# Substitutions in a nanobody against a ribonuclease P protein

The target was the ribonuclease P protein component from Candidatus Woesebacteria: MLSKENRLSAKDNFDRIKKEGKTFQAESFSAVLYKREDDQPIRIGIIISNKISKSAVARNRIKRILKEILLPNIALLKKGYSLIFLVKRKVILKTKEDLRLDMTILLEKMELKNEKNN

The binder, a nanobody, started as: QVQLVESGGGLVQAGGSLRLSCAASESTLSFYAMGWFRQAPGPEREFVATIIWSVGYTYYRNSVKGRFTISRDNAKNTVYLQMNNMKPEDTAVYYCAASNGLLLRGAEYYAYWGQGTQVTVSS

Backbone model:
């Protein structure tokens, strides 16, 4: 489970993040990356529409898997960003390992890692 | 404990080719990625290339793209770095590295390291 400092909450402006953020694509989900004006830890939200699955249990399982994938890496991501993952229908057919790969692809595209060399 | 052993370093003329190998002492199935870093005179190890073990996807430093190719042999628990059209600026100690994390391009993301092999490119 992500700590409170790493979670987007009701106080965050989701509409502003979606409108002003930059969108990146992978097969199982897309991500909207928004640069904040502070240097606080990254904040992350995961959105799964009822159109993807009407089962709340299934949607919560998908959210849990994505959080488990992100958790070991959270402290290594750049500060001062808000990040929304928008889950796609294909997620239903993916293994945890497939989701790890899609996450790697997105993190590479977003350049959120604290790297000095490219 | 996992050990990574590099081989294939040496002296090569500019424009020449060299192939590095890195064998893992245990199954690489527990690693997410294996790759290569290099260190010229100076404090930092520079990312060169990495491969995601399960799917074979590759990532390169921009300055080596098109000249270097990383590959793997699952049966031998080995990664290779084929270095073509080599330049004097490629001169460095090359290190094999392995990671269980999602982040690929920084030395700080890799937990396992080889001892290094010297590569020298003469004009």
């Amino acid at each position: 489970m992500l700590s409170k400092e790493n979670r987007l909450s009701a106080k965050d402006n989701f509409d502003r993040i979606k409108k002003e953020g930059k969108t990146f694509q992978a097969e199982s989900f897309s991500a909207v990356l928004y640069k904040r004006e502070d240097d606080q830890p990254i904040r992350i939200g995961i959105i799964i529409s009822n159109k993807i699955s009407k089962s709340a249990v299934a949607r919560n399982r998908i959210k849990r898997i994505l959080k488990e994938i992100l958790l070991p890496n959270i402290a290594l991501l750049k500060k001062g960003y808000s990040l929304i993952f928008l889950v796609k229908r294909k997620v239903i057919l993916k293994t945890k390992e497939d989701l790890r790969l899609d996450m790697t692809i997105l993190l590479e595209k977003m350049e959120l890692k604290n790297e000095k060399n490219n | 404990q996992v050990q990574l052993v590099e081989s294939g370093g040496g002296l090569v003329q500019a424009g020449g080719s060299l192939r590095l190998s890195c064998a893992a002492s245990e199954s690489t199935l527990s690693f997410y990625a294996m790759g290569w870093f290099r260190q010229a005179p100076g404090p930092e190890r520079e990312f060169v290339a990495t491969i995601i073990w399960s799917v074979g996807y590759t990532y390169y430093r921009n300055s080596v793209k098109g000249r270097f190719t990383i590959s793997r042999d699952n049966a031998k628990n080995t990664v290779y770095l084929q270095m073509n059209n080599m330049k004097p600026e490629d001169t460095a100690v090359y290190y094999c590295a392995a990671s269980n994390g999602l982040l690929l391009r920084g030395a700080e993301y890799y937990a396992y390291w080889g001892q290094g092999t010297q590569v020298t490119v003469s004009s």

The site was mostly helical. It combined hydrophobic target residues (I69, P72, L76, L77, L101, M103, L107) with polar N73 and T104, acidic E97, D98 and E108, and basic R100 and K113. Numbering runs sequentially along each chain and follows no antibody scheme.

All structures and effects on binding described here were predicted by a model, not measured in a laboratory. Each design was made from, and compared with, the best design so far.

## 1. Y59H

Binder Y59, in CDR2, rested against target E108. Histidine was predicted to weaken binding and was dropped. The model could not place this variant reliably, so the cause remained unclear.

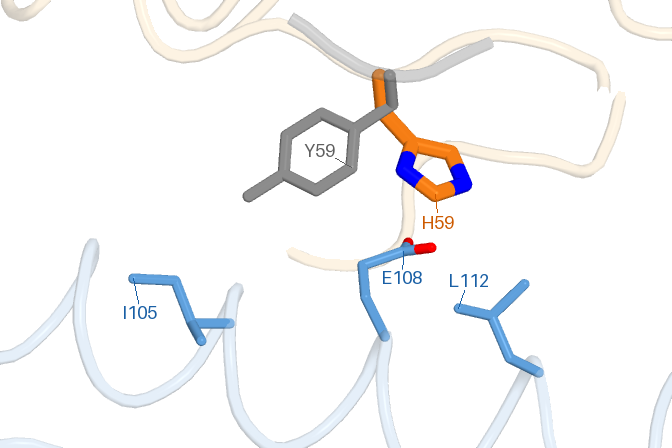
Y59H near target I105, E108 and L112, with the old side chain gray, the new one orange and target residues blue. Only one of the repeated predictions is pictured each time, with dashes for its possible hydrogen bonds; the text counts only contacts that most of the models share.

## 2. V55R

Binder V55, also in CDR2, touched target L101. Arginine came out ahead in the prediction and was kept. It formed a salt bridge with target D98, suggesting that a long, positive side chain could use an acidic partner unavailable to valine.

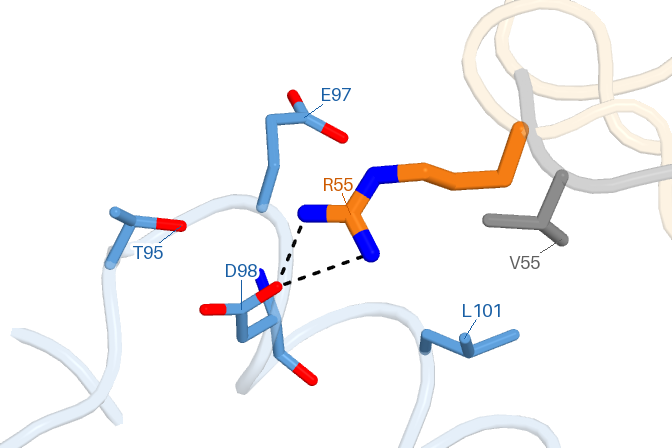
V55R beside target E97, D98 and L101.

## 3. Y109I

In CDR3, binder Y109 lay against target L76 and K113. The calculation favored isoleucine, which was carried forward. It retained only the L76 contact, while binder E108 also reached that leucine and binder L104 lost target T104. The smaller side chain may have let the loop settle differently.

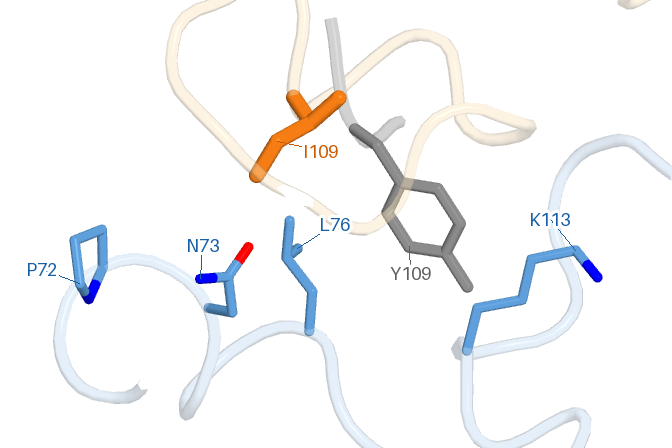
Y109I with target P72, N73, L76 and K113.

## 4. R55L

Binder R55 paired with target D98 and touched target L101. The leucine design was expected to be a much weaker binder, so arginine stayed. No reliable binding arrangement emerged, but leucine cannot form a salt bridge, a plausible source of the loss.

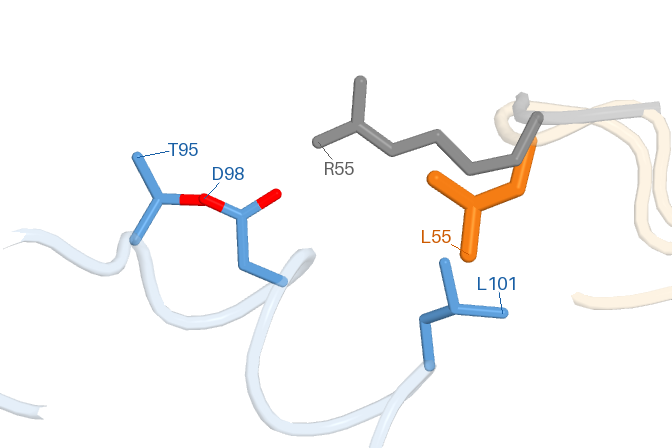
R55L laid onto the earlier design's pose, near target T95, D98 and L101.

## 5. S54V + R55H

Binder S54 hydrogen-bonded to target E97, alongside R55's contacts with target D98 and L101. The pair left predicted binding about the same and was not adopted. V54 made no steady contact, whereas H55 touched target E97 and L101 and hydrogen-bonded to D98. Histidine may have covered much of arginine's role, though it was not tested alone.

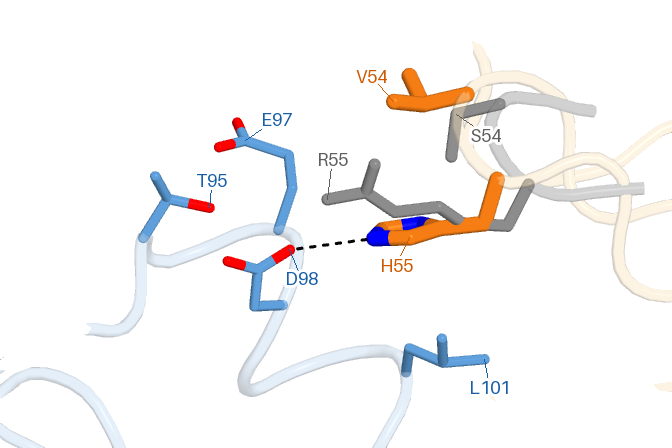
S54V + R55H beside target E97, D98 and L101.

## 6. R55Y

Tyrosine next replaced binder R55, the salt-bridge partner of target D98. It was disfavored by the calculation and set aside. Y55 leaned on target E97 and L101 and hydrogen-bonded to both the side chain and backbone of D98. Apparently, hydrogen bonds from a bulky neutral ring did not match a positive charge here.

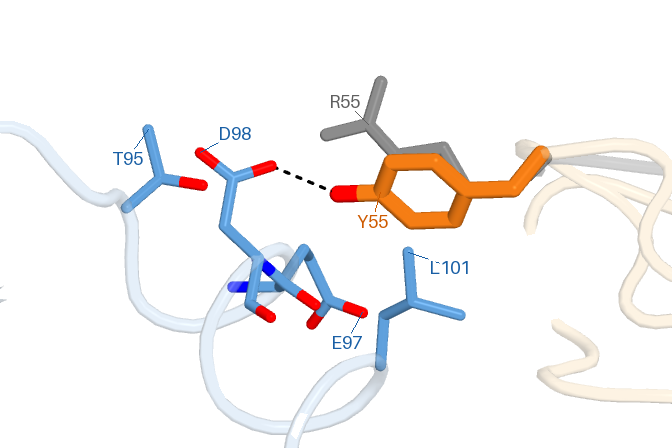
R55Y with target T95, E97, D98 and L101.

## 7. L102Y

Binder L102, in CDR3, sat among target N73, M103 and L107, with a backbone hydrogen bond to N73. Tyrosine was predicted to destabilize the complex severely and was discarded. Its placement was uncertain, but the large ring and polar hydroxyl may have suited this largely hydrophobic pocket poorly.

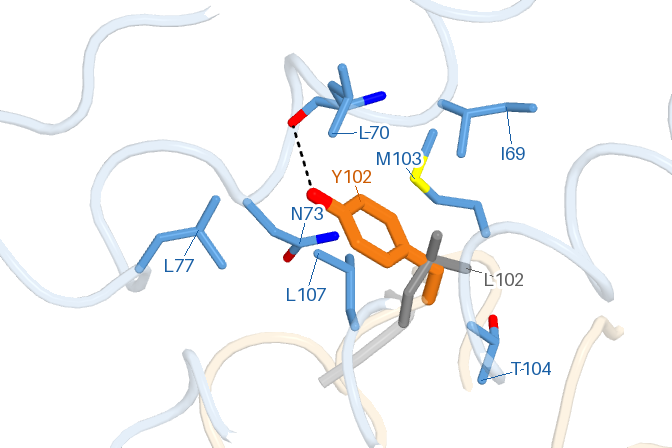
L102Y among target I69, N73, M103 and L107.

## 8. G101L

Binder G101 only grazed target N73. With leucine, the design came out far ahead in the prediction and became the best design so far. The new side chain met target P72, probably covering hydrophobic surface that glycine left bare. Among other shifts, neighboring binder L102 gained contact with target R100 and a backbone hydrogen bond to T104 while losing L107, so reseating of the loop may also have helped.

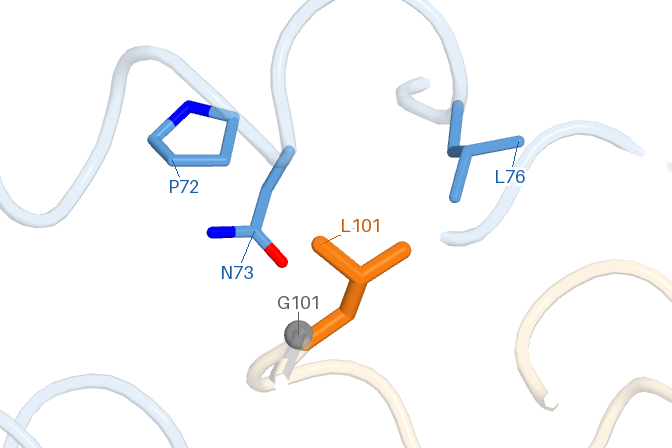
G101L beside target P72, N73 and L76.

## 9. L103F

Binder L103 covered target L76, L77, L107 and K113. Phenylalanine made little difference to predicted binding, and leucine stayed. The ring kept those partners and added target L112, but binder Y59 and L104 both lost target E108. The patch seemed to accept a larger hydrophobic residue, with gains and losses across the interface offsetting each other.

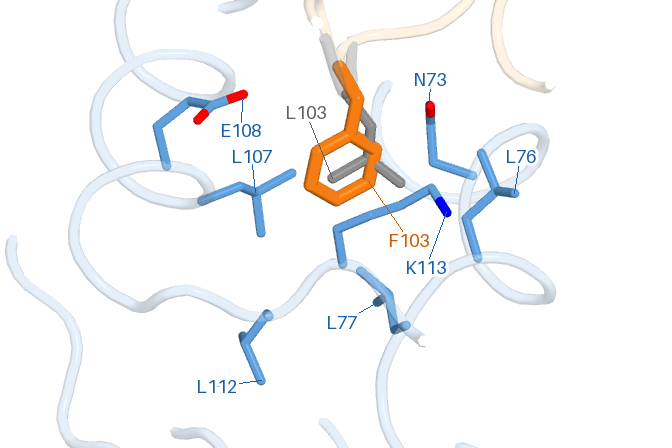
L103F against target L76, L77, L107, L112 and K113.

## 10. R55V + E108G

Both binder residues formed salt bridges, R55 with target D98 and E108 with target K113. Together the substitutions were predicted to weaken binding greatly, and neither was kept. V55 touched only target L101, and G108 had no steady partner. Losing the charge pairs was the likely cause, although this design could not separate their effects.

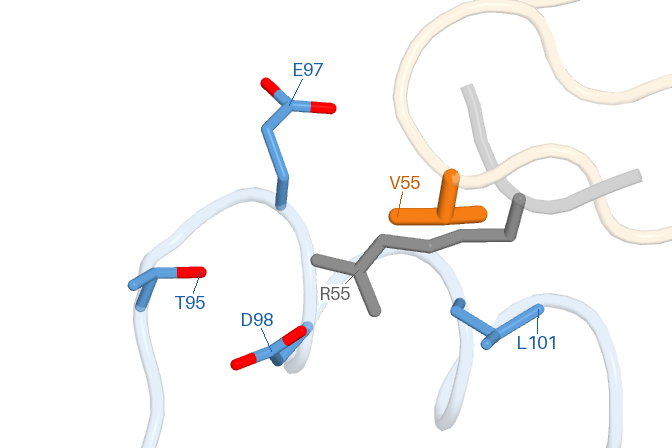
R55V near target T95, E97, D98 and L101.

## 11. L102F

Binder L102 now contacted target I69, N73, R100 and M103, with backbone hydrogen bonds to N73 and T104. Phenylalanine came out far behind in the prediction and was rejected. The model gave no dependable structure of the complex. Since phenylalanine lacks tyrosine's hydroxyl, ring size or shape looked like their shared problem.

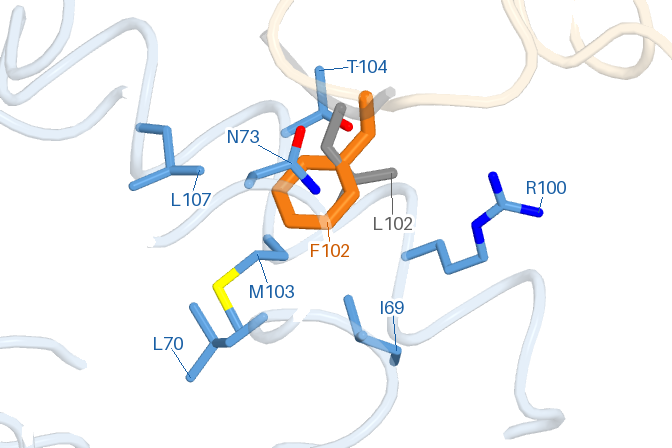
L102F among target I69, N73, R100 and M103.

## 12. R55V

Binder R55, in contact with target D98 and L101, was returned to valine on its own. The calculation strongly disfavored this, and arginine remained. Valine held target L101 but lost D98, and binder S54 stopped packing against target E97. This substitution alone could therefore account for a loss like that in design 10, leaving the effect of E108G unknown.

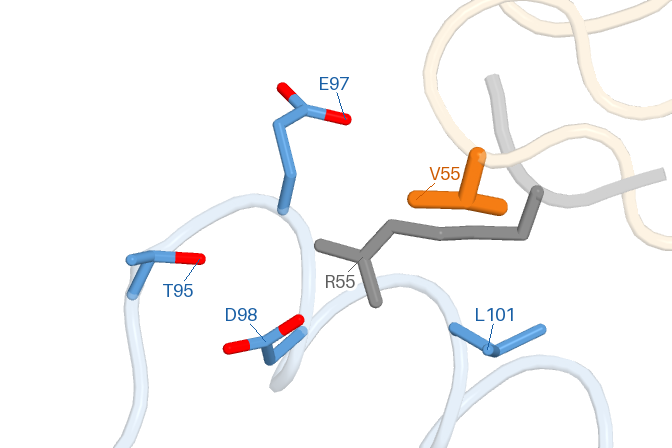
R55V beside target E97, D98 and L101.

## 13. W53T + A107S

Neither binder W53, in CDR2, nor A107, in CDR3, touched the target consistently. The pair was predicted to stabilize the complex, and both were carried forward. The new residues also lacked steady contacts, while binder I52 and S54 lost packing against target T104 and E97, respectively. The contacts did not explain the gain, and neither substitution could be credited alone.

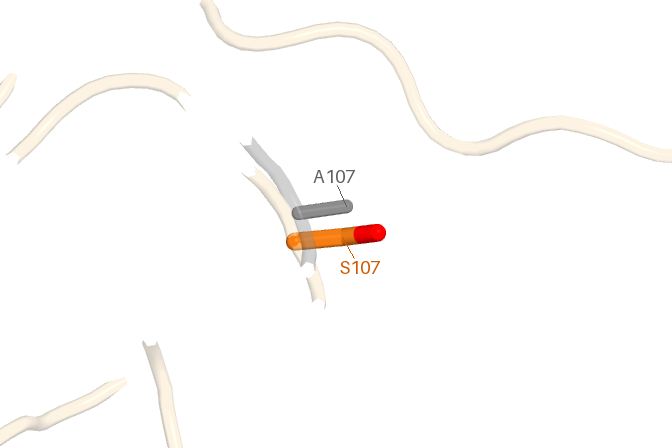
A107S, with no target residue close enough to be drawn.

## 14. S54A

Binder S54 still hydrogen-bonded to target E97. Alanine came out about level in the prediction and was not adopted. It made no steady contact, suggesting, as in design 5, that the hydrogen bond added little, perhaps because water could replace it.

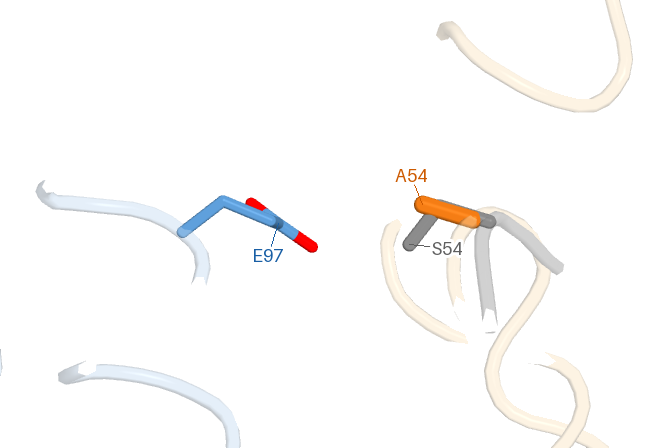
S54A near target E97.

## 15. R105K

Binder R105 lay against target E108 and formed a salt bridge with it. Predicted binding was essentially unchanged with lysine, so arginine stayed. K105 preserved both interactions, implying that either positive side chain could serve.

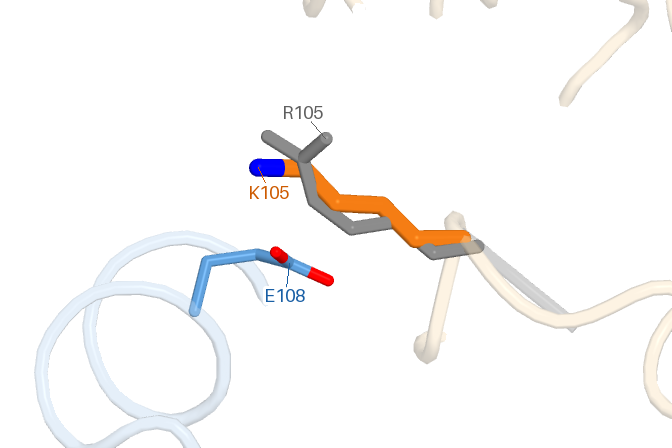
R105K beside target E108.

## 16. L101V

Binder L101 rested on target P72. The valine design was expected to be a weaker binder and was dropped. Valine touched both P72 and L76 on the target, but losses elsewhere included binder L102's contact with target I69 and binder E108's salt bridge with target K113. Its shorter, beta-branched side chain may have shifted the loop.

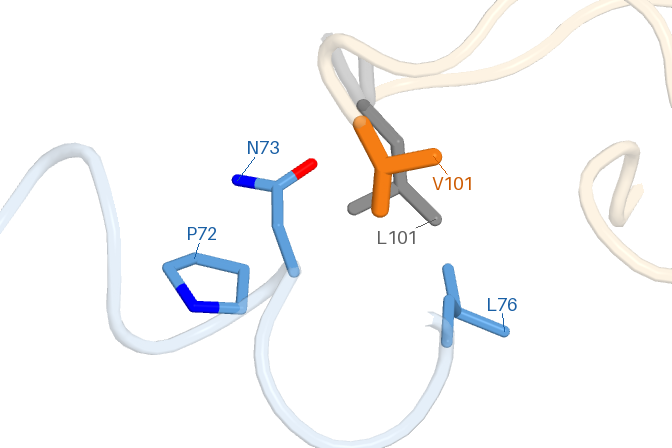
L101V with target P72, N73 and L76.

## 17. R55T + I109Y

Binder R55 engaged target D98 and L101, while I109 by now touched target K113. The combination was predicted to destabilize the complex greatly and was not kept. T55 retained only target L101, Y109 touched target L76 and K113, and binder E108 lost its salt bridge. Losing target D98 fitted earlier results, but restoring tyrosine may also have contributed.

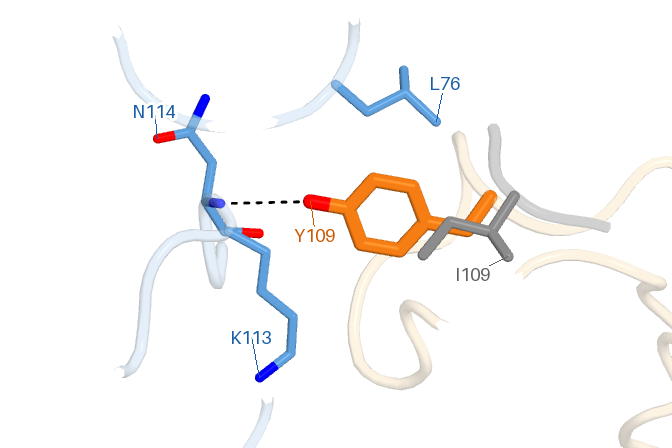
I109Y near target L76, K113 and N114.

## 18. L102F

Phenylalanine was tried again, now alongside T53 and S107, in place of binder L102 among target I69, N73, R100 and M103. It was strongly disfavored by the calculation, and leucine stayed. This time the ring kept those contacts and added target L70 and L107. However, binder Y32 lost its hydrogen bond to the backbone of target R100, and target K113 lost its contact with binder L103 and its salt bridge with binder E108. Fitting the ring apparently disturbed the surrounding interface.

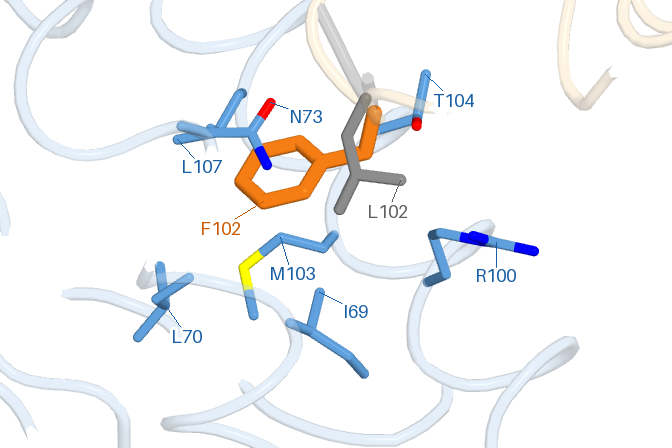
L102F among target I69, L70, N73, R100, M103 and L107.

## The overall best design and what the target wants

Design 13 was the overall best, carrying W53T + V55R + G101L + A107S + Y109I: QVQLVESGGGLVQAGGSLRLSCAASESTLSFYAMGWFRQAPGPEREFVATIITSRGYTYYRNSVKGRFTISRDNAKNTVYLQMNNMKPEDTAVYYCAASNLLLLRGSEIYAYWGQGTQVTVSS

It came out far ahead of the starting nanobody in the prediction, with a confidently modelled interface.

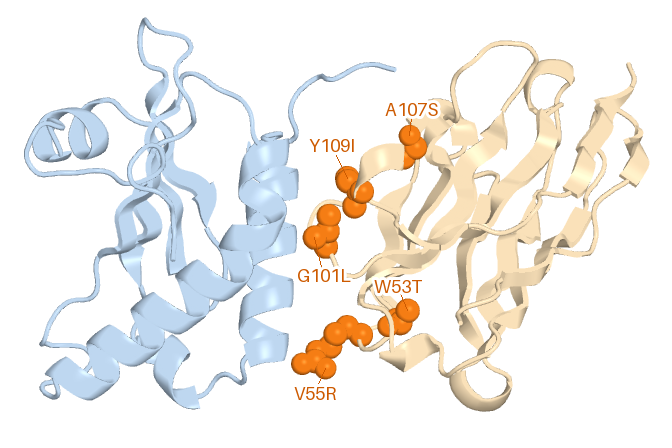
The whole final complex, with the target pale blue, the binder pale orange and side chains that differ from the start as orange spheres.

The predictions favored a hydrophobic stretch of CDR3 supported by charge pairs. Leucine was preferred at binder position 101, against target P72, and at 102, between target I69, N73, R100 and M103. Binder position 103 accepted leucine or phenylalanine over target L76, L77 and L107, and isoleucine was preferred to tyrosine at binder position 109.

Around that core, the calculation favored arginine at binder position 55, facing target D98, and accepted arginine or lysine at 105, facing target E108. Tyrosine was preferred to histidine at binder position 59, whereas the S54 hydrogen bond appeared dispensable. Binder Y32, Y57 and L104 also lined the interface but were never varied.

The substitutions to avoid, according to the predictions, were aromatic rings at binder position 102, glycine or valine at 101, and tyrosine or side chains unable to engage target D98 at 55. Extra contacts at one position did not ensure stronger predicted binding, especially when a salt bridge was lost along the way.